# Designing a nanobody against an ABM domain-containing protein

The target is an ABM domain-containing protein from Pseudomonas furukawaii, or possibly one domain of it.

Target sequence: MARFRVRAEYLEELLLLLAELAERSRQEPGCLEYGYYQSVDDPLAFSSFESWRTPADEVAHWQATHVRQALVRVAPMLHAAPEIVRAARIA

Starting nanobody: EVQLVESGGGLVQAGGSLRLSCVASGITLASSANAWYRQPPGNERDWVATIVGDYTQEADSVKGRFTVSRDNAKNTLYLQMNSLEPEDTATYYCWDFFHSIWGQGTLVTVSS

Modelled complex:
């Protein structure tokens, strides 16, 4: 799960990038859920939610070319470093 | 213990060069996304450069002057800074995305 805030001039470009990234990521082996969510209170604020069958599937995701390319392309679009949280489901 | 430790900062004259290093322990940089940020005196941290695998991107303000790289055998992130300007004066931090950790920073002062 990640939280990030986009620079206003990059909003449209970010939306296109996130849509493509989510589509490609949902096709990965072991991807159970993958989505990006725009804050209803701040249109420049976003969160991701991702769920993977195993920790190894998540590791493979982060090694995938489409993910690595997206991460480097998004870097100039953000105000600050994104926050990332890893969690296990308990309920 | 997971740590990032920056080094290589110092005082340098405008037009000079420095190479910053960020040594990681307890994590493997090659399996993550890594970046350099800088905090000018009295200002917020600003993005400088990012490396993910073999892909790199530098901020427009430093493009052509700064180059990010990583030595996986040494588990070390680098920032090569050339043609330094007084506006580059800042504390430089390395950052690891997947573990959400920062180094303690290394001060770079560029005198005119």
């Amino acid at each position: 799960m990640a939280r990030f805030r986009v620079r206003a001039e990059y909003l449209e470009e970010l939306l296109l990038l996130l849509a493509e990234l989510a589509e490609r990521s949902r096709q990965e082996p072991g991807c159970l859920e993958y989505g990006y969510y725009q804050s209803v209170d701040d249109p420049l604020a976003f969160s991701s939610f991702e769920s993977w069958r195993t920790p190894a599937d998540e590791v493979a995701h982060w090694q995938a070319t489409h993910v690595r390319q997206a991460l480097v392309r998004v870097a100039p679009m953000l105000h600050a470093a994104p926050e990332i949280v890893r969690a296990a489901r308990i309920a | 213990e997971v740590q990032l430790v920056e080094s290589g900062g110092g005082l340098v004259q405008a037009g000079g060069s420095l190479r910053l290093s960020c040594v990681a322990s307890g994590i493997t940089l090659a399996s993550s996304a890594n970046a350099w940020y800088r905090q000018p005196p009295g200002n917020e941290r600003d993005w400088v450069a990012t490396i993910v695998g073999d892909y790199t991107q530098e901020a427009d303000s430093v493009k052509g002057r700064f180059t990010v790289s990583r030595d996986n055998a040494k588990n070390t992130l680098y920032l090569q800074m050339n043609s330094l300007e007084p506006e580059d004066t800042a504390t430089y931090y390395c950052w690891d995305f997947f573990h959400s950790i920062w180094g303690q920073g290394t001060l770079v002062t560029v005198s005119s």

Numbering runs sequentially along each chain, not by an antibody scheme. The site combines a helical face, including target Trp62, Arg68, Leu71 and Val72, with a loop and strand spanning Ala81 to Arg86. The nanobody's CDR2 lies against the helical face, while CDR3 reaches toward the strand.

All structures and outcomes here are computed predictions, untested by experiment. Each round mutates the current lead, the best nanobody so far.

## Round 1: Q57N

Q: Does Q57N retain less affinity than the starting design?

A: No, it is predicted to hold more and becomes the current lead. In CDR2, Gln57 rests against target Pro76. The shorter Asn57 instead contacts target Val72 and hydrogen-bonds to its backbone, which may anchor the loop better.

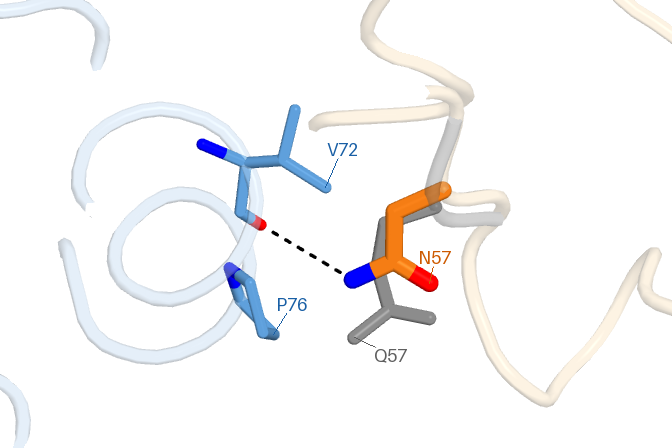
Q57N beside Val72 and Pro76, with the old side chain gray, the new one orange and target residues blue. Only one of the repeated predictions is pictured each time, with dashes for its possible hydrogen bonds; only those that persist from model to model count as bonds in the text.

## Round 2: V52A

Q: How does V52A compare with the current lead?

A: It probably outperforms the lead and is carried forward. CDR2's Val52 touches target Arg68, Leu71 and Val72; alanine keeps only Arg68. Binder Tyr55 gains target Thr65 and Phe98 gains Glu58, although Ser31 loses its hydrogen bond to Gln63 and Trp95 leaves Pro82. Less bulk may let the nanobody settle more comfortably.

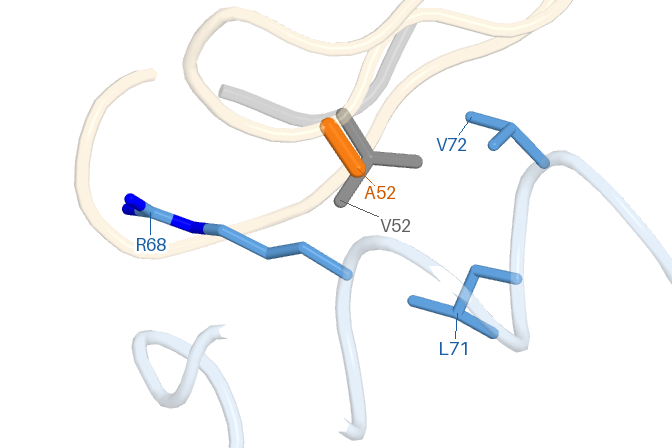
V52A with target Arg68, Leu71 and Val72.

## Round 3: A30S+F98Y

Q: Up, down or flat: how does A30S+F98Y affect binding?

A: Flat, by prediction, so neither is kept. CDR1 position 30 only grazes the target either way. In CDR3, Tyr98 keeps phenylalanine's contacts with target Trp62 and Arg86, trading Glu58 for a backbone hydrogen bond to Arg86.

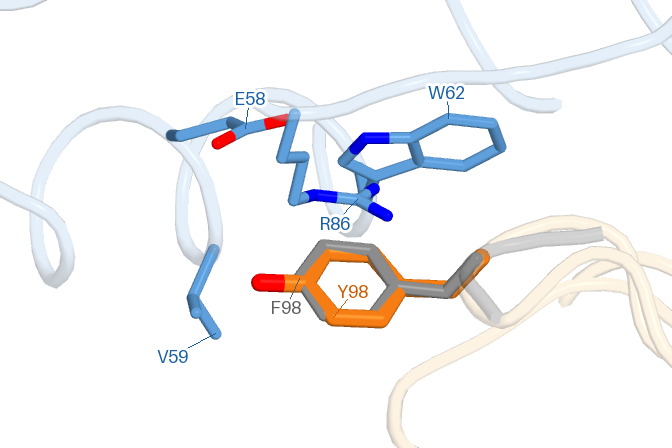
F98Y with target Glu58, Val59, Trp62 and Arg86.

## Round 4: T56I

Q: Is T56I beneficial, detrimental or neutral?

A: Neutral in the model. Threonine and isoleucine both merely brush target Val72 from CDR2, so the added hydrophobicity probably has little to work with.

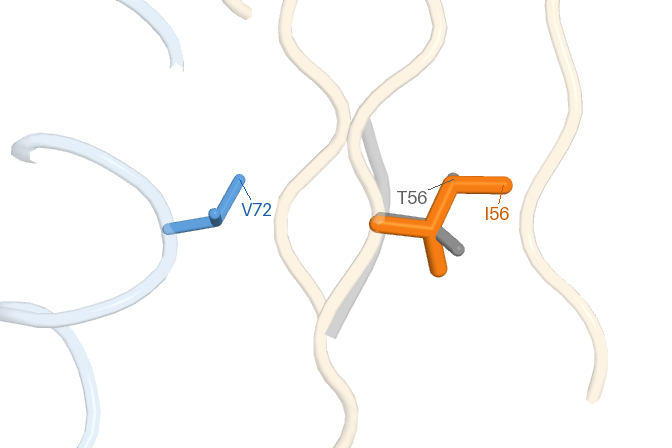
T56I with target Val72.

## Round 5: S31A

Q: Does S31A retain less affinity than the current lead?

A: No, it is expected to retain about the same. This CDR1 residue skims target Trp62 and Gln63 with or without its hydroxyl.

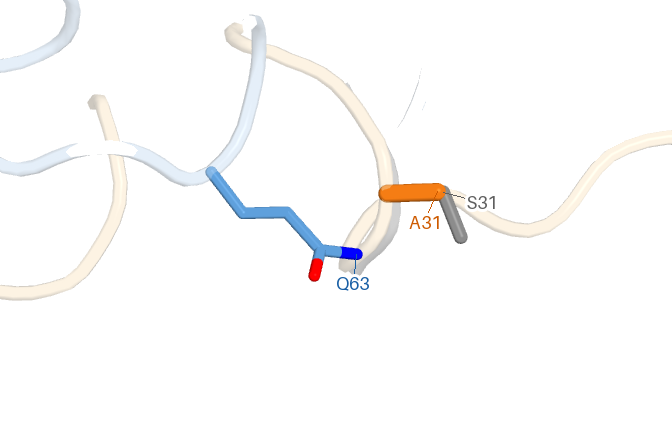
S31A with target Gln63.

## Round 6: S31D+A52Y

Q: How does S31D+A52Y fare against the current lead?

A: It probably underperforms by a wide margin. Asp31 only grazes target Gln63. Tyr52 keeps target Arg68, adds Leu71 and hydrogen-bonds to the Trp62 backbone. Binder Trp95 regains target Pro82, but Tyr55 loses Thr65 and Phe98 loses Glu58. Crowding at 52 is plausible, though the paired mutations share the uncertainty.

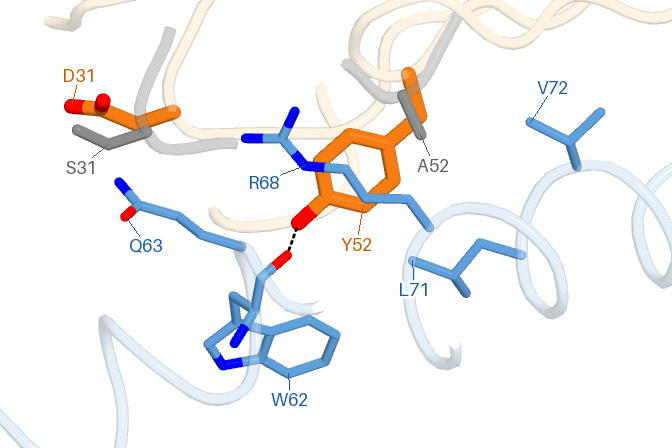
S31D+A52Y with target Trp62, Gln63, Arg68, Leu71 and Val72.

## Round 7: T56K+N57W

Q: Does T56K+N57W send binding up, down or flat?

A: Down, and sharply, in the prediction. Position 56 stays marginal. Trp57 gives up asparagine's hydrogen bond and close fit with target Val72, only skimming Val72 and Pro76. That loss may outweigh a new bond from the binder's Ala30 backbone to target Arg68, but neither mutation is tested alone.

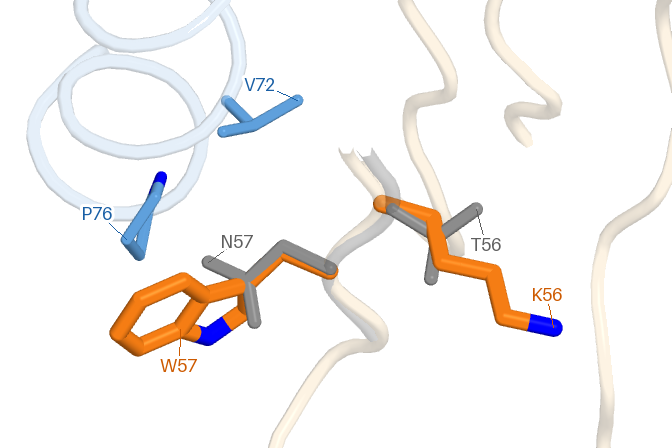
T56K+N57W with target Val72 and Pro76.

## Round 8: A30S+A52D

Q: Which label fits A30S+A52D: beneficial, detrimental or neutral?

A: Detrimental, with a large predicted loss. Asp52 adds a salt bridge to target Arg68, which the Ser30 backbone also hydrogen-bonds. Binder Tyr37 gains target Ala80, and Asp46 pairs with Arg7. However, binder Tyr55 loses target Thr65, Arg68 and its hydrogen bond to Gln69. Since A30S appeared harmless in round 3, Asp52 is the likelier cause.

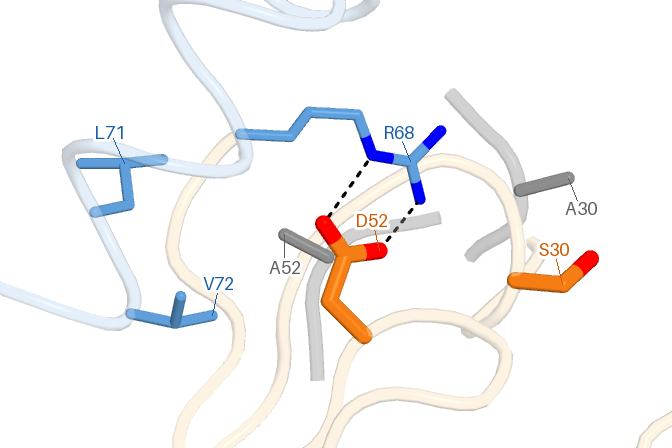
A30S+A52D with target Arg68, Leu71 and Val72.

## Round 9: Y55F

Q: Does Y55F retain less affinity than the current lead?

A: No, predicted affinity is about the same. The CDR2 ring still lies across target Thr65, Arg68, Gln69 and Val72, losing only the hydrogen bond to Gln69. The ring seems to matter more than the hydroxyl.

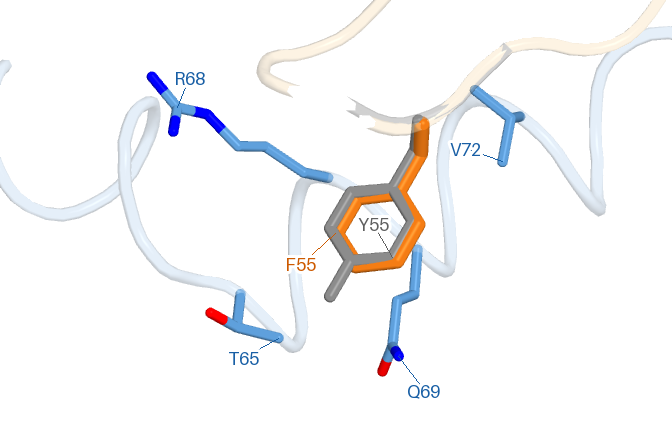
Y55F with target Thr65, Arg68, Gln69 and Val72.

## Round 10: H99E

Q: How does H99E measure up to the current lead?

A: It probably matches the lead. CDR3's His99 hardly reaches target Arg86, whereas glutamate forms a salt bridge with it. The cost of stripping water from both charges may cancel the gain.

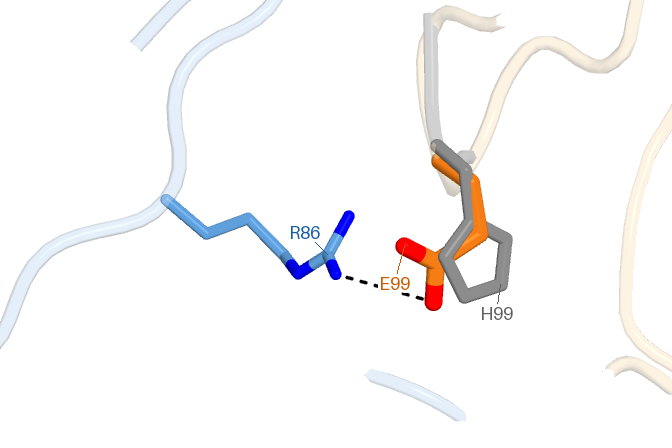
H99E with target Arg86.

## Round 11: G53S

Q: Up, down or flat: what does G53S do to binding?

A: Down, the model predicts. Gly53 in CDR2 only brushes target Arg68; serine presses against it and forms a hydrogen bond. These contacts do not explain the loss. The loop may need glycine's backbone freedom.

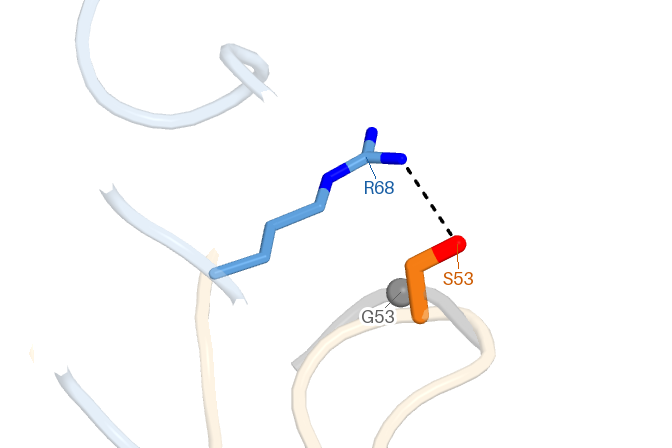
G53S with target Arg68.

## Round 12: A33V

Q: Is A33V beneficial, detrimental or neutral?

A: Detrimental, by prediction. Valine turns CDR1's faint contact with target Leu71 into a close one, and binder Trp95 regains target Pro82. The added contacts leave the decline unexplained, though a branched side chain may fit poorly here.

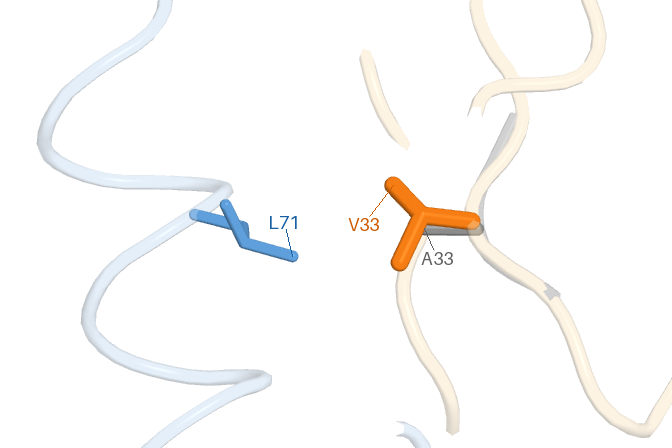
A33V with target Leu71.

## Round 13: F98Y

Q: Does F98Y alone retain less affinity than the current lead?

A: No, it should retain about the same, according to the model. Tyrosine keeps target Trp62 and Arg86, exchanges Glu58 for Val59 and bonds to Arg86 through its backbone. As in round 3, the changes seem to balance.

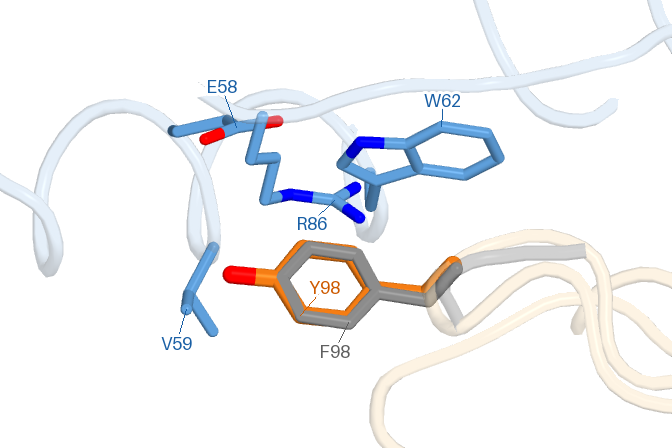
F98Y with target Glu58, Val59, Trp62 and Arg86.

## Round 14: F98H

Q: How does F98H compare with the current lead?

A: It probably matches the lead. Histidine preserves phenylalanine's contacts with target Glu58, Trp62 and Arg86 and adds a hydrogen bond to Glu58. A polar ring appears tolerated but no better.

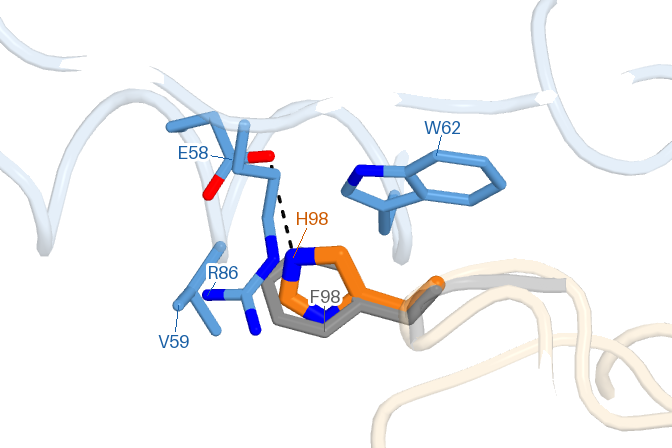
F98H with target Glu58, Val59, Trp62 and Arg86.

## Round 15: F97M+F98R

Q: Does F97M+F98R move binding up, down or flat?

A: Up, by prediction, and the pair joins the current lead. In CDR3, Met97 keeps phenylalanine's contacts with target Trp62, Leu71 and Ile84 but releases Pro82, which binder Trp95 picks up. Arg98 forms a salt bridge with target Glu58 and still lies against Trp62 and Arg86, despite sharing the latter's charge. Methionine's flexibility, the charge pairing or both could be responsible.

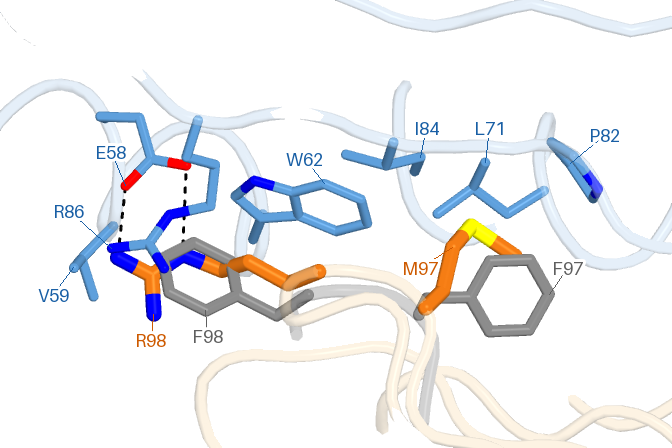
F97M+F98R with target Glu58, Val59, Trp62, Leu71, Pro82, Ile84 and Arg86.

## Round 16: I51W

Q: Which label suits I51W: beneficial, detrimental or neutral?

A: Neutral, as computed. CDR2's Ile51 just grazes target Val72, and tryptophan finds no lasting target contact, so its bulk probably lies outside the interface.

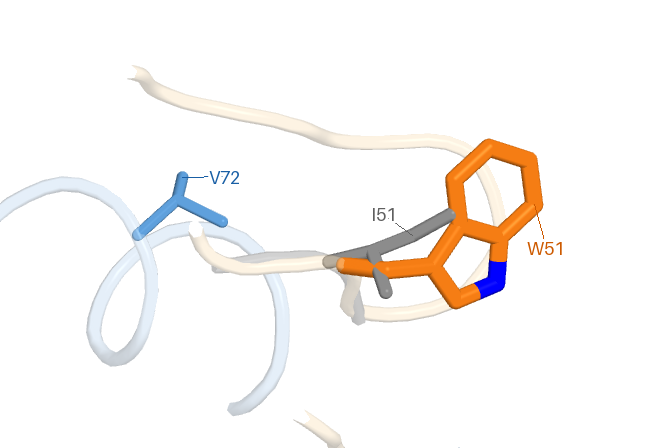
I51W with target Val72.

## Round 17: S100Q

Q: Does S100Q retain less affinity than the current lead?

A: No, modelled affinity stays about level. Ser100 in CDR3 already touches target Ile84 and hydrogen-bonds to its backbone. Glutamine does too, adding contact with target Glu83 and a bond to the Pro82 backbone. Immobilizing a longer side chain may offset these gains.

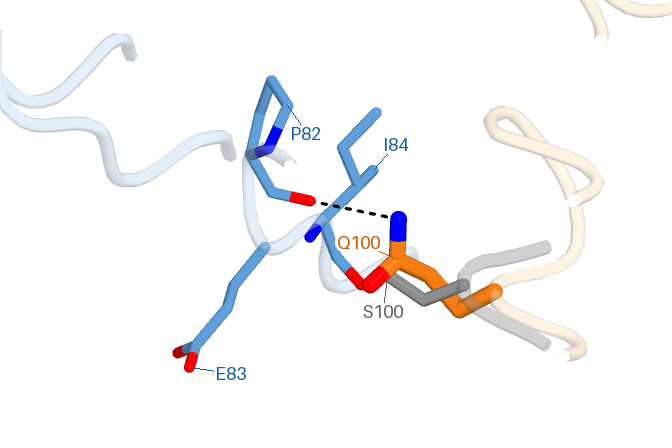
S100Q with target Pro82, Glu83 and Ile84.

## Round 18: A52L

Q: How does A52L fare against the current lead?

A: It probably underperforms, and badly. Leucine keeps target Arg68 and adds Leu71, and binder Arg70 no longer sits near the like-charged Arg68. Yet binder Tyr55 loses target Thr65, a contact also missing with valine, tyrosine or aspartate at 52. This single mutation supports the inference that the position needs a small side chain.

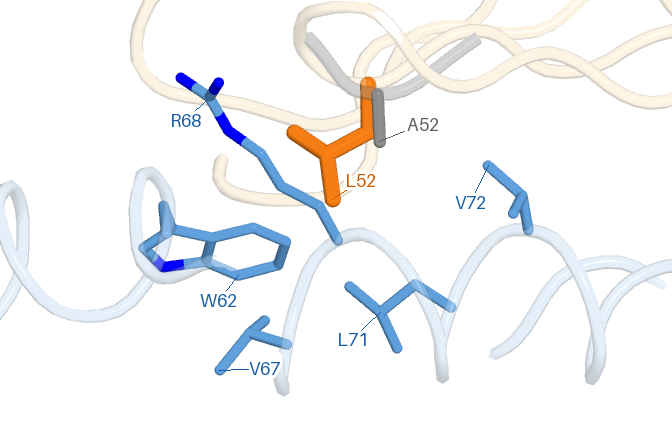
A52L with target Trp62, Val67, Arg68, Leu71 and Val72.

## Round 19: A30F

Q: Up, down or flat: how does A30F affect binding?

A: Flat in the prediction. Alanine only skims target Gln63 and Arg68, while phenylalanine leans on Gln63 and bonds to Arg68 through its backbone. These contacts may be too peripheral to matter.

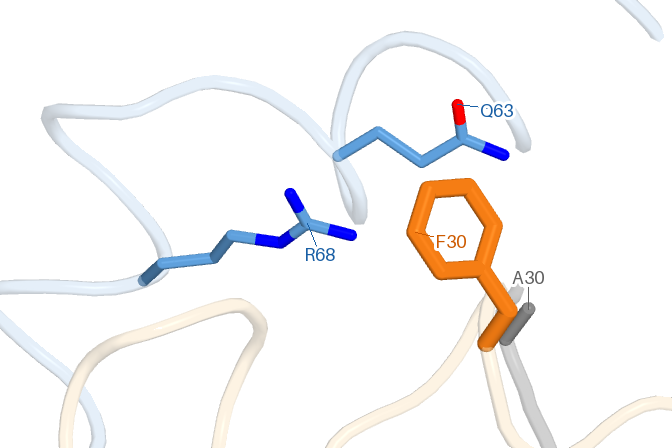
A30F with target Gln63 and Arg68.

## The final design

The best design is the round 15 nanobody, carrying V52A+Q57N+F97M+F98R. It is predicted to bind far better than the start, with a confidently modelled interface.

Final sequence: EVQLVESGGGLVQAGGSLRLSCVASGITLASSANAWYRQPPGNERDWVATIAGDYTNEADSVKGRFTVSRDNAKNTLYLQMNSLEPEDTATYYCWDMRHSIWGQGTLVTVSS

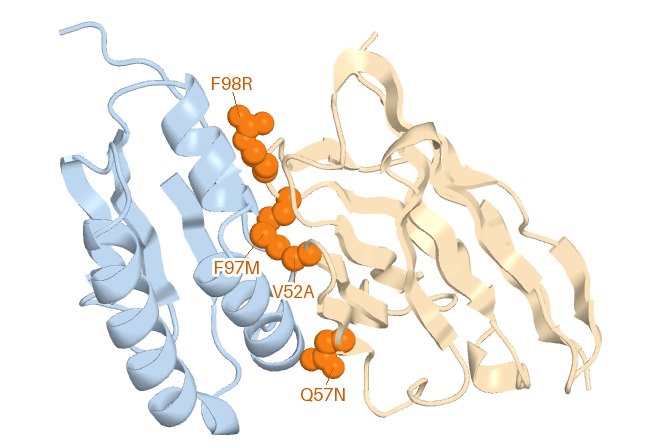
The final complex, with the target pale blue, the nanobody pale orange and side chains that differ from the start as orange spheres.

## What this target wants from a binder

Along the helical face, the predictions favor a compact CDR2: alanine at 52 beside target Arg68, glycine at 53, an aromatic ring at 55 across target Thr65 to Val72, and asparagine at 57 to bond with the Val72 backbone.

In CDR3, they favor Met97 and Arg98 together, placing a flexible hydrophobic chain among target Trp62, Leu71 and Ile84 and a positive charge by Glu58. Serine or glutamine at 100 can bond to the target's Ile84 backbone. Binder Tyr37, Trp95 and Trp102 cover target Ala81, Trp47 meets Ala75 and Pro76, and Thr50 meets Val72; these positions are never varied, so their preferences are unknown.

The predictions argue against anything larger than alanine at binder position 52, valine at 33, serine at 53, and Lys56 paired with Trp57. Single mutations at 30, 31, 51, 56 and 99 change little. Extra contacts often bring no predicted gain here, especially when they come at the expense of those the binder's Tyr55 already makes.